Our target is an isochorismatase-like domain-containing protein, and this is its sequence: MTQSLNIDRDRTAVVIMDFQQRIIANNASEPENVVKQASAVLQGARTAGIPVIYVMHRGGPFAEYAPDVELHEGVPPAEGEMVITKTRPGPFSTTNLDVTLRELGRDTIVIMGVSTSGCVLSCTRWAVDVNYKFIVVADACSDGDPEVHRVLTEKVYPRQGTVINTQEFLSAI

We start from a helical minibinder of 68 residues: MTELEELNELVAELRAVKREQGSISADAQDFLEYIAGPGDAPVPEPSSPEALRHLVAQGRELLREARR

Computed backbone of the complex, before any changes:
Amino acid sequence: MTQSLNIDRDRTAVVIMDFQQRIIANNASEPENVVKQASAVLQGARTAGIPVIYVMHRGGPFAEYAPDVELHEGVPPAEGEMVITKTRPGPFSTTNLDVTLRELGRDTIVIMGVSTSGCVLSCTRWAVDVNYKFIVVADACSDGDPEVHRVLTEKVYPRQGTVINTQEFLSAI
Amino acid sequence: MTELEELNELVAELRAVKREQGSISADAQDFLEYIAGPGDAPVPEPSSPEALRHLVAQGRELLREARR
Repeated sequence: MTQSLNIDRDRTAVVIMDFQQRIIANNASEPENVVKQASAVLQGARTAGIPVIYVMHRGGPFAEYAPDVELHEGVPPAEGEMVITKTRPGPFSTTNLDVTLRELGRDTIVIMGVSTSGCVLSCTRWAVDVNYKFIVVADACSDGDPEVHRVLTEKVYPRQGTVINTQEFLSAI
Repeated sequence: MTELEELNELVAELRAVKREQGSISADAQDFLEYIAGPGDAPVPEPSSPEALRHLVAQGRELLREARR
């Protein structure tokens, strides 16, 4: 049976990265679909009581003067959900994400983000290095190069973690 | 030249510097990834003339730094 995957709600957090207007416009091959799938993951996670943490990129060239760097309107945070700001592509190196996850008792992270080769890649590599289990929701990630997305989700990420789609996530929670 | 055309030219020049030097600063790399995205596609137009003006100013500074 294909339904053997179970996600431990008590040990899991959802991390959504860089779902910002400009980043999606620049770096998503299927911008409407990736937002749709991420929205479905968020709704499922919230219903299941799985904490959601947003990570936003706001570093480097002082992008605060570019209003299209706001979160995409299709994935607004729910009340009480943490929004962490990072200044580099990876979500760990310039934030308190690791401390936050450990204080919440989460050893498993469900990852979605744009781009697949940017924040998602950095997240998966760091997560493994500090002993998180990761689950990438591939259709809630996107890259400006579809072949890069395919190689990472089909050939790279499965070697170190789990790669599923939105429907598999919803079935496993 | 329009400011959007200038922004596209700044992105192309930063990419050329990266190729020539084999690297660029973390700030310039974030600018290329965050503002321009991958590949040779035209930079998506910013939401306002003010945003465009600020991005052009940022690109100019990054290029100046990259050429030092």

The site on the target is made mostly of loops, including the stretches from G59 to V69 and from T87 to P89. Alongside them lie a helical segment carrying R22, I23, A25, N26 and N27, and a strand carrying H57. Keep in mind that every structure and binding effect here comes from computation, with nothing measured. Each mutant is built on the running best and compared with it, and the replacements are always in the binder.

We begin in helix 2 with D27->E, D30->E and A36->V, which lengthen two acids and enlarge an alanine. The starting design has no reliable placement on the target, so we cannot say what any of its residues touch. This mutant is a poorer predicted binder. It has no dependable pose either, which leaves us without contacts to explain the drop.

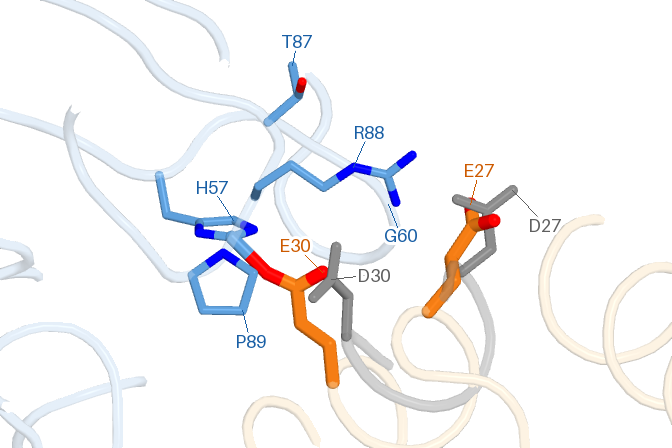
Binder replacements D27->E and D30->E are shown with old side chains in gray, new ones in orange, and target residues H57, R88 and P89 among those in blue. Here and below, any dashes link polar atoms that lie close in one sampled model; only those that persist from model to model count as bonds in the text.

Next, G37->A and P46->A change the loop after helix 2, while Q58->F puts an aromatic ring on helix 3. The mutant comes out about level in the prediction. Even with the added hydrophobic surface, its position stays uncertain, and we keep the starting design.

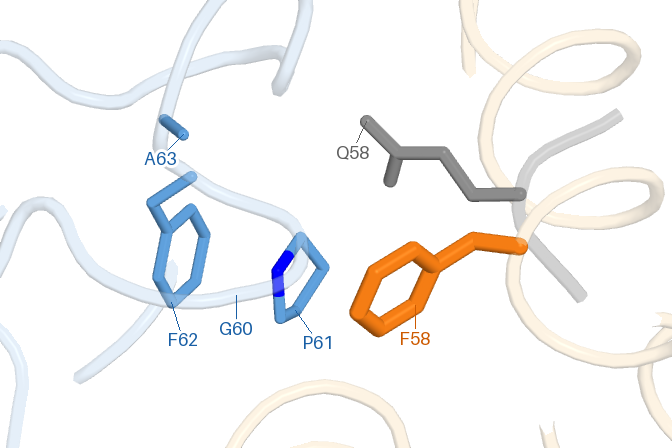
Binder replacement Q58->F is shown with target residues G60, P61, F62 and A63.

Now take A36->L at the end of helix 2, with P38->T and P46->Q in the loop. Together they are predicted to be harmful, and no clear pose emerges. Proline restricts the backbone, so removing two might loosen the loop, though that is only a guess.

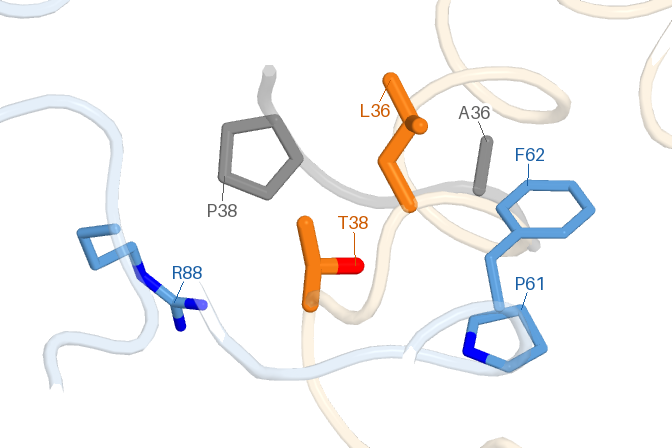
Binder replacements A36->L and P38->T appear with target P61, F62 and R88, the old binder laid onto the new pose.

Y34->S trades a large ring on helix 2 for a small polar group, and it comes with P38->H and P46->D in the loop. This one comes out behind in the prediction. With the binder still unplaced, we cannot separate the loss of the ring from the loss of the prolines.

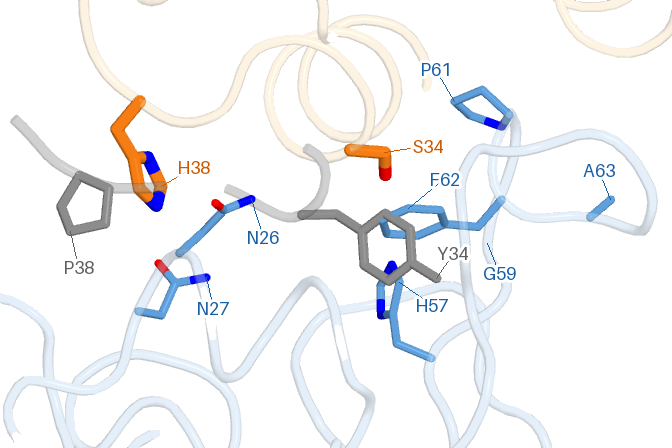
Binder replacements Y34->S and P38->H are drawn with target N26, N27, H57 and F62.

Suppose we keep the ring and remove only its hydroxyl, with Y34->F, adding A36->E nearby and A51->P in helix 3. We get a poorer predicted binder, again with no settled pose. A proline can disturb a helix, but any of these replacements could be responsible.

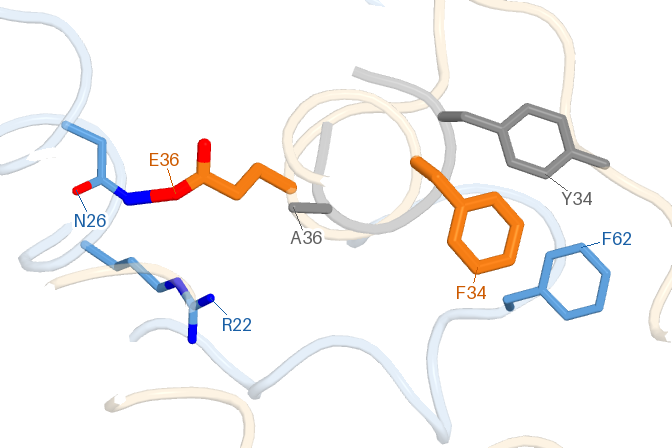
Binder replacements Y34->F and A36->E appear with target R22, N26 and F62, the old binder superimposed on the new pose.

Another mutant pairs Y34->F with H54->L, which swaps a polar ring on helix 3 for an aliphatic side chain. The pair is predicted to be harmless, though it brings no gain. Making these two positions more hydrophobic does not produce a defined interface.

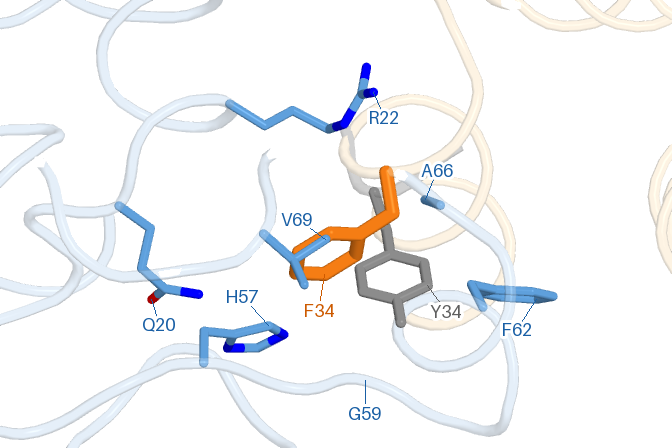
Binder replacement Y34->F appears with target R22, H57, F62 and V69, the old binder overlaid on the new pose.

What about D27->M in helix 2, with E45->I and P46->L in the loop? These exchange two acids and a proline for greasy side chains, and they are predicted to be harmful. There is no trustworthy pose to tell us why.

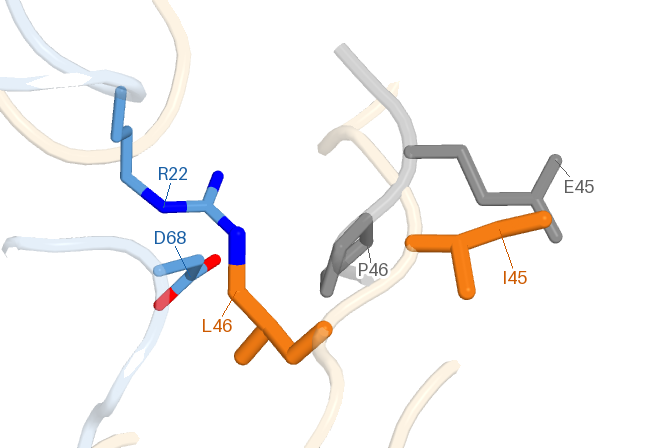
Binder replacements E45->I and P46->L are shown with target R22 and D68.

Staying within helix 2, F31->V shrinks a hydrophobic residue, E33->K reverses a charge, and Y34->F again removes the hydroxyl. Predicted binding is essentially unchanged. The placement remains unresolved, so we cannot tell whether the replacements are each neutral or cancel out.

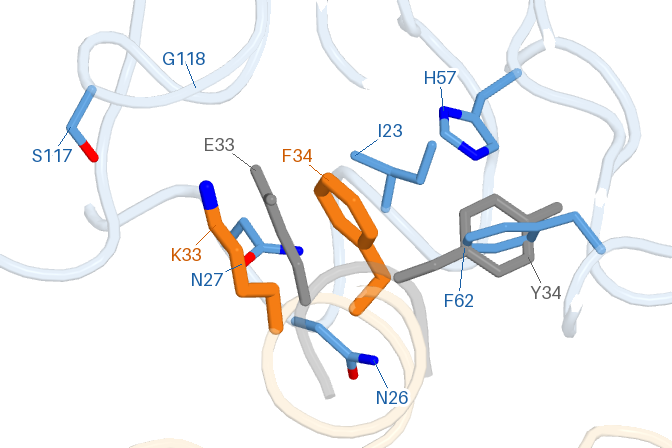
Binder replacements E33->K and Y34->F are drawn with target I23, N26, N27, H57 and F62.

Then we have P38->L in the loop and Q58->K, which adds a positive charge to helix 3. The mutant is neither a better nor a poorer predicted binder. It offers no reliable contacts, and the starting design is still the running best.

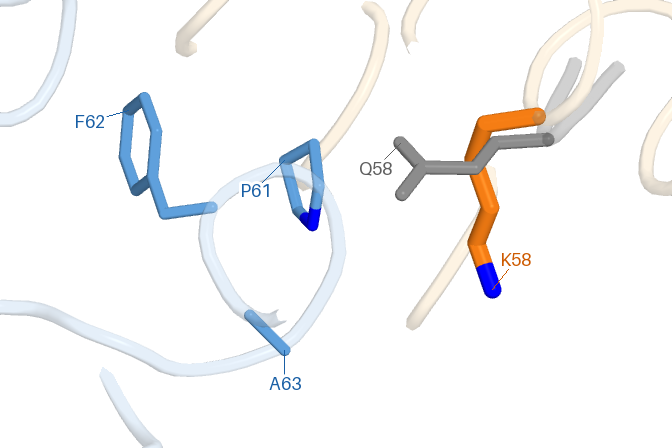
Binder replacement Q58->K is shown with target P61, F62 and A63.

A26->I puts a branched side chain early in helix 2, and H54->E puts an acid on helix 3. The prediction has this mutant about even with the running best, so it is not kept. We do get contacts this time: binder I26 rests against target R88, whose long side chain offers nonpolar surface, while binder E54 finds no lasting partner. A modelled contact, you see, need not mean better predicted binding.

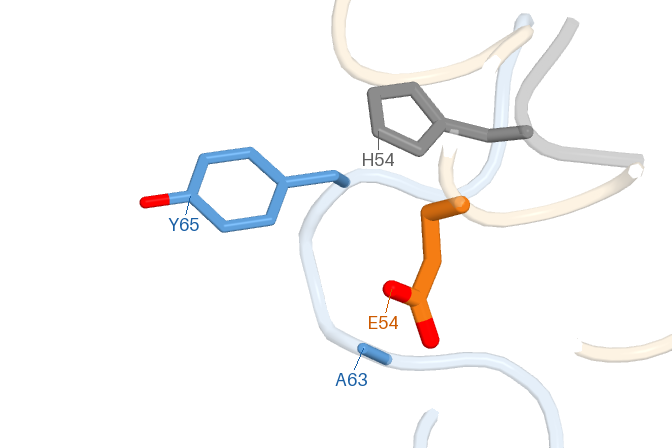
Binder replacement H54->E is shown with target A63 and Y65.

Back on the starting design, E33->I, Y34->H and A36->L give helix 2 two larger aliphatic groups and a smaller, more polar ring. The result comes out behind in the prediction. It has no definite pose, and the cause stays open.

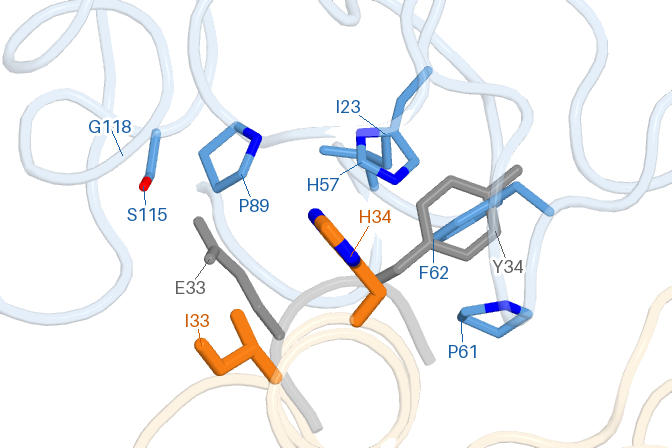
Binder replacements E33->I and Y34->H are drawn with target I23, H57, F62 and P89.

Now combine Y34->F in helix 2 with L55->F in helix 3, again with no known contacts for the old residues. This is a better predicted binder, and it becomes the running best. Binder F34 lies against target I23, H57 and F62, and its backbone hydrogen bonds to target R22 and N26. Binder F55 meets target P61, Y65 and D68.

A plausible reading is that a ring on each helix anchors the binder across the site. You may want to credit F55, since Y34->F brought no gain earlier. But those mutants carried other replacements that could have masked a benefit, so the credit goes to the pair.

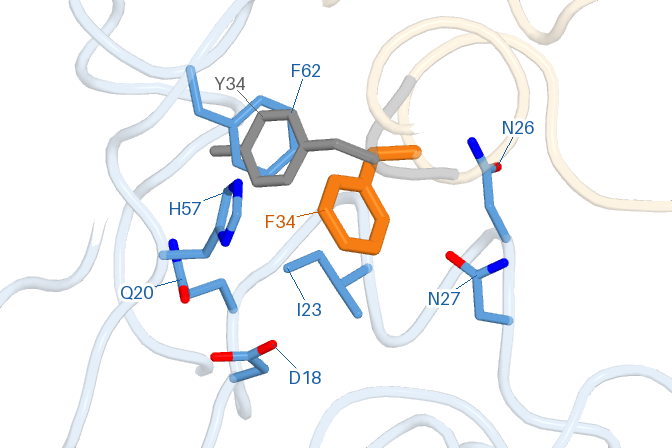
Binder replacement Y34->F is shown with target I23, N26, H57 and F62.

On this new background come I35->Y, P44->I and V56->I. Binder I35, in helix 2, touches target P61 and F62, and its backbone hydrogen bonds to target R22 and N26. In the loop, binder P44 makes a backbone hydrogen bond to target R22, while V56 in helix 3 has no steady contact. The mutant comes out far ahead in the prediction, and all three replacements are carried forward.

Binder Y35 keeps the backbone bonds, sits against target H57, F62 and V69, and hydrogen bonds to the backbone of target G59. Binder I44 keeps its bond and adds packing with target A25, while I56 still has no steady partner. The neighbours shift too. Binder F31 picks up target F62, binder P38 reaches target N26, and binder A26 loses target R88. Binder F34 trades target F62 for P89 and gives up its bond to R22. Tyrosine probably suits this spot because it can fill a largely nonpolar space and also satisfy a backbone polar group, although its share of the gain is not isolated.

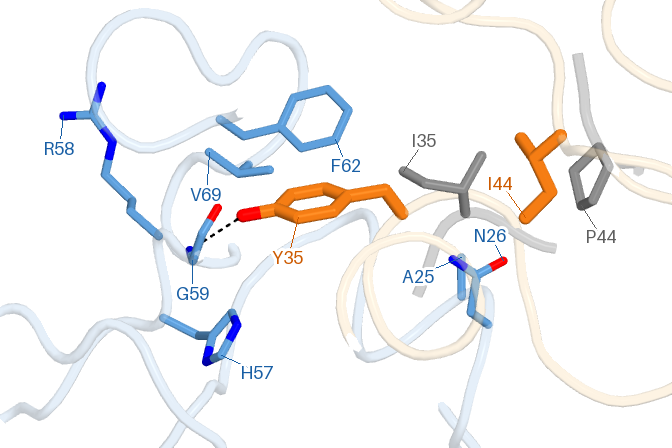
Binder replacements I35->Y and P44->I are drawn with target A25, H57, G59, F62 and V69.

Next are E45->K in the loop, and E50->K and A51->G in helix 3. Binder E45 only grazes target R22, binder E50 brushes target Y65, and binder A51 sits against target P67. The set is predicted to be very harmful, and we drop it. K45 still just grazes its partner, K50 has no steady contact, and G51 hardly reaches the proline. Binder H54 and F55 also lose target F62, and binder F34 loses target P89. Glycine removes a packing methyl group and tends to destabilize helices, so it may unseat helix 3, but the two charge reversals could matter as well.

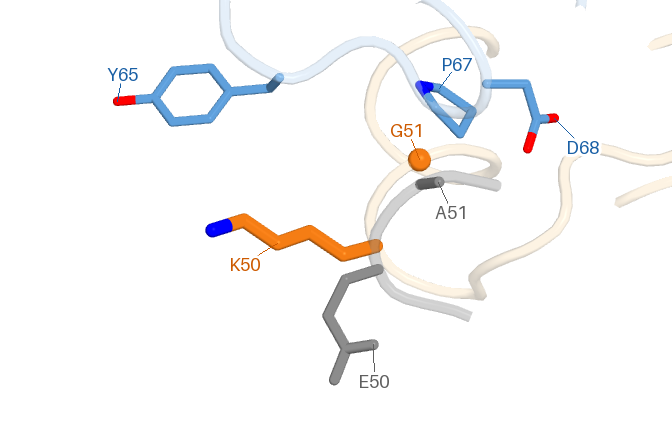
Binder replacements E50->K and A51->G are shown with target Y65, P67 and D68.

Consider Q21->R in helix 1, with Q58->A and G59->A in helix 3. Of the old residues, only Q58 steadily touches the target, at P61. These replacements are predicted to be helpful, and they join the running best. Binder A58 still meets target P61, while R21 and A59 make no persistent contact. Elsewhere, binder A26 regains target R88, and binder D30 loses a hydrogen bond to target H57. Binder Y35 adds packing with target R22 and now bonds to the backbone of target H57 in place of G59. The contacts at the replaced positions do not explain the gain. Perhaps the alanines steady helix 3, since alanine favors a helix much more than glycine does.

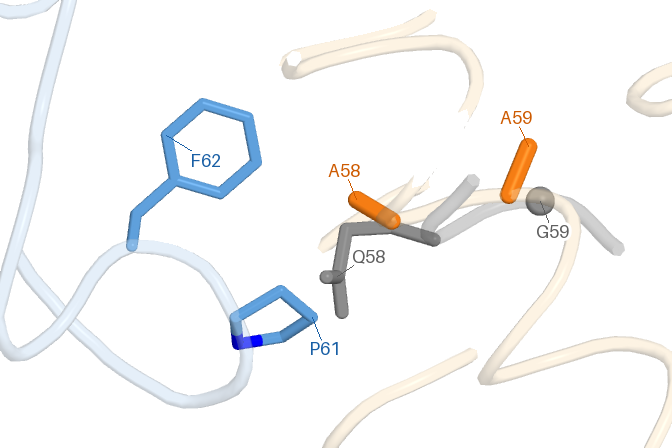
Binder replacements Q58->A and G59->A are shown with target P61 and F62.

We turn to D30->P and E33->R in helix 2, with F55->L in helix 3. Binder D30 forms a salt bridge with target R88 and touches P89, the backbone of binder E33 bonds to target N27, and binder F55 lies against target R22, F62 and D68. This is a far poorer predicted binder, and it is set aside. It can no longer be placed reliably at all. Proline removes the acid and may distort helix 2, arginine reverses a charge, and leucine takes away a ring, so there are several possible causes.

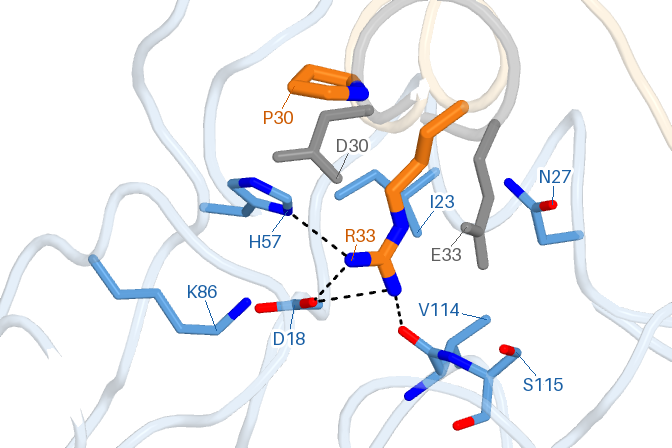
Binder replacements D30->P and E33->R are drawn with target I23, N27, H57 and K86.

Now take F34->Y, Y35->V and I44->L. In helix 2, binder F34 touches target I23, H57 and P89, while binder Y35 packs against target R22, H57, F62 and V69 and hydrogen bonds to H57. Binder I44 touches target A25 from the loop. In the prediction this mutant comes out far behind, and the running best stands.

Binder V35 retains only its backbone bonds to target R22 and N26. Binder Y34 keeps target I23 and H57 but exchanges P89 for F62, and L44 behaves as I44 did. Binder A26 and D30 both lose their hold on target R88, with D30 bonding to target H57 instead, and binder F31 moves from target F62 to P61. The likeliest reason is that valine is too short to fill the tyrosine's place, though the added hydroxyl at position 34 may contribute.

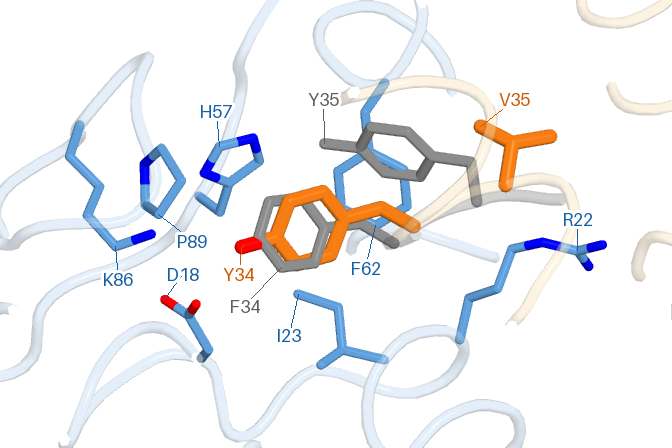
Binder replacements F34->Y and Y35->V are shown with target R22, I23, H57, F62 and P89.

The overall best therefore carries Q21->R, Y34->F, I35->Y, P44->I, L55->F, V56->I, Q58->A and G59->A. It is a far better predicted binder than the start, with a confidently modelled interface, and its sequence is: MTELEELNELVAELRAVKRERGSISADAQDFLEFYAGPGDAPVIEPSSPEALRHFIAAARELLREARR

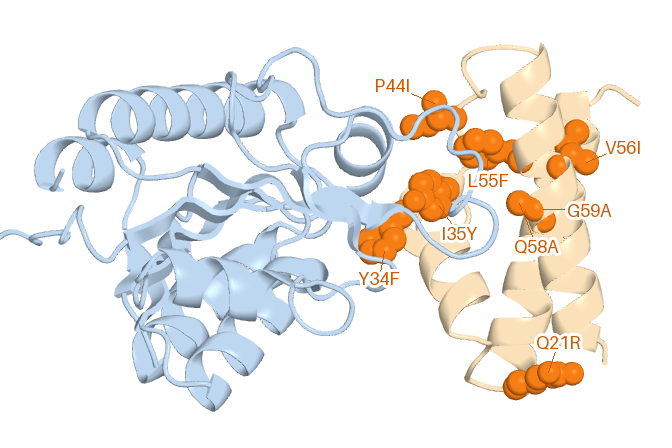
The whole final complex is shown with the target in pale blue, the binder in pale orange, and the side chains that differ from the start as orange spheres.

So what does this target want? Remembering that the replacements came in groups, the predictions favor an aromatic core on the binder. That means phenylalanine at 34 against target I23, H57 and P89, tyrosine at 35 to pack and hydrogen bond at target H57, and phenylalanines at 31 and 55 against target F62. Around the core, they favor acids at binder 27 and 30 to pair with target R88, and an aliphatic residue at 44 beside target A25. The binder's backbone at 33 to 35 and at 44 supplies hydrogen bonds to target R22, N26 and N27.

Along helix 3 and just before it, the favored design has alanines at 51 and 58 against target P67 and P61, while binder S47, E50 and H54 hydrogen bond to the target loop that runs from P61 to D68. The predictions argue against combinations that shrink the rings at 35 or 55, put proline or glycine into the contacting helices, or turn the binder's acids at the interface into basic residues.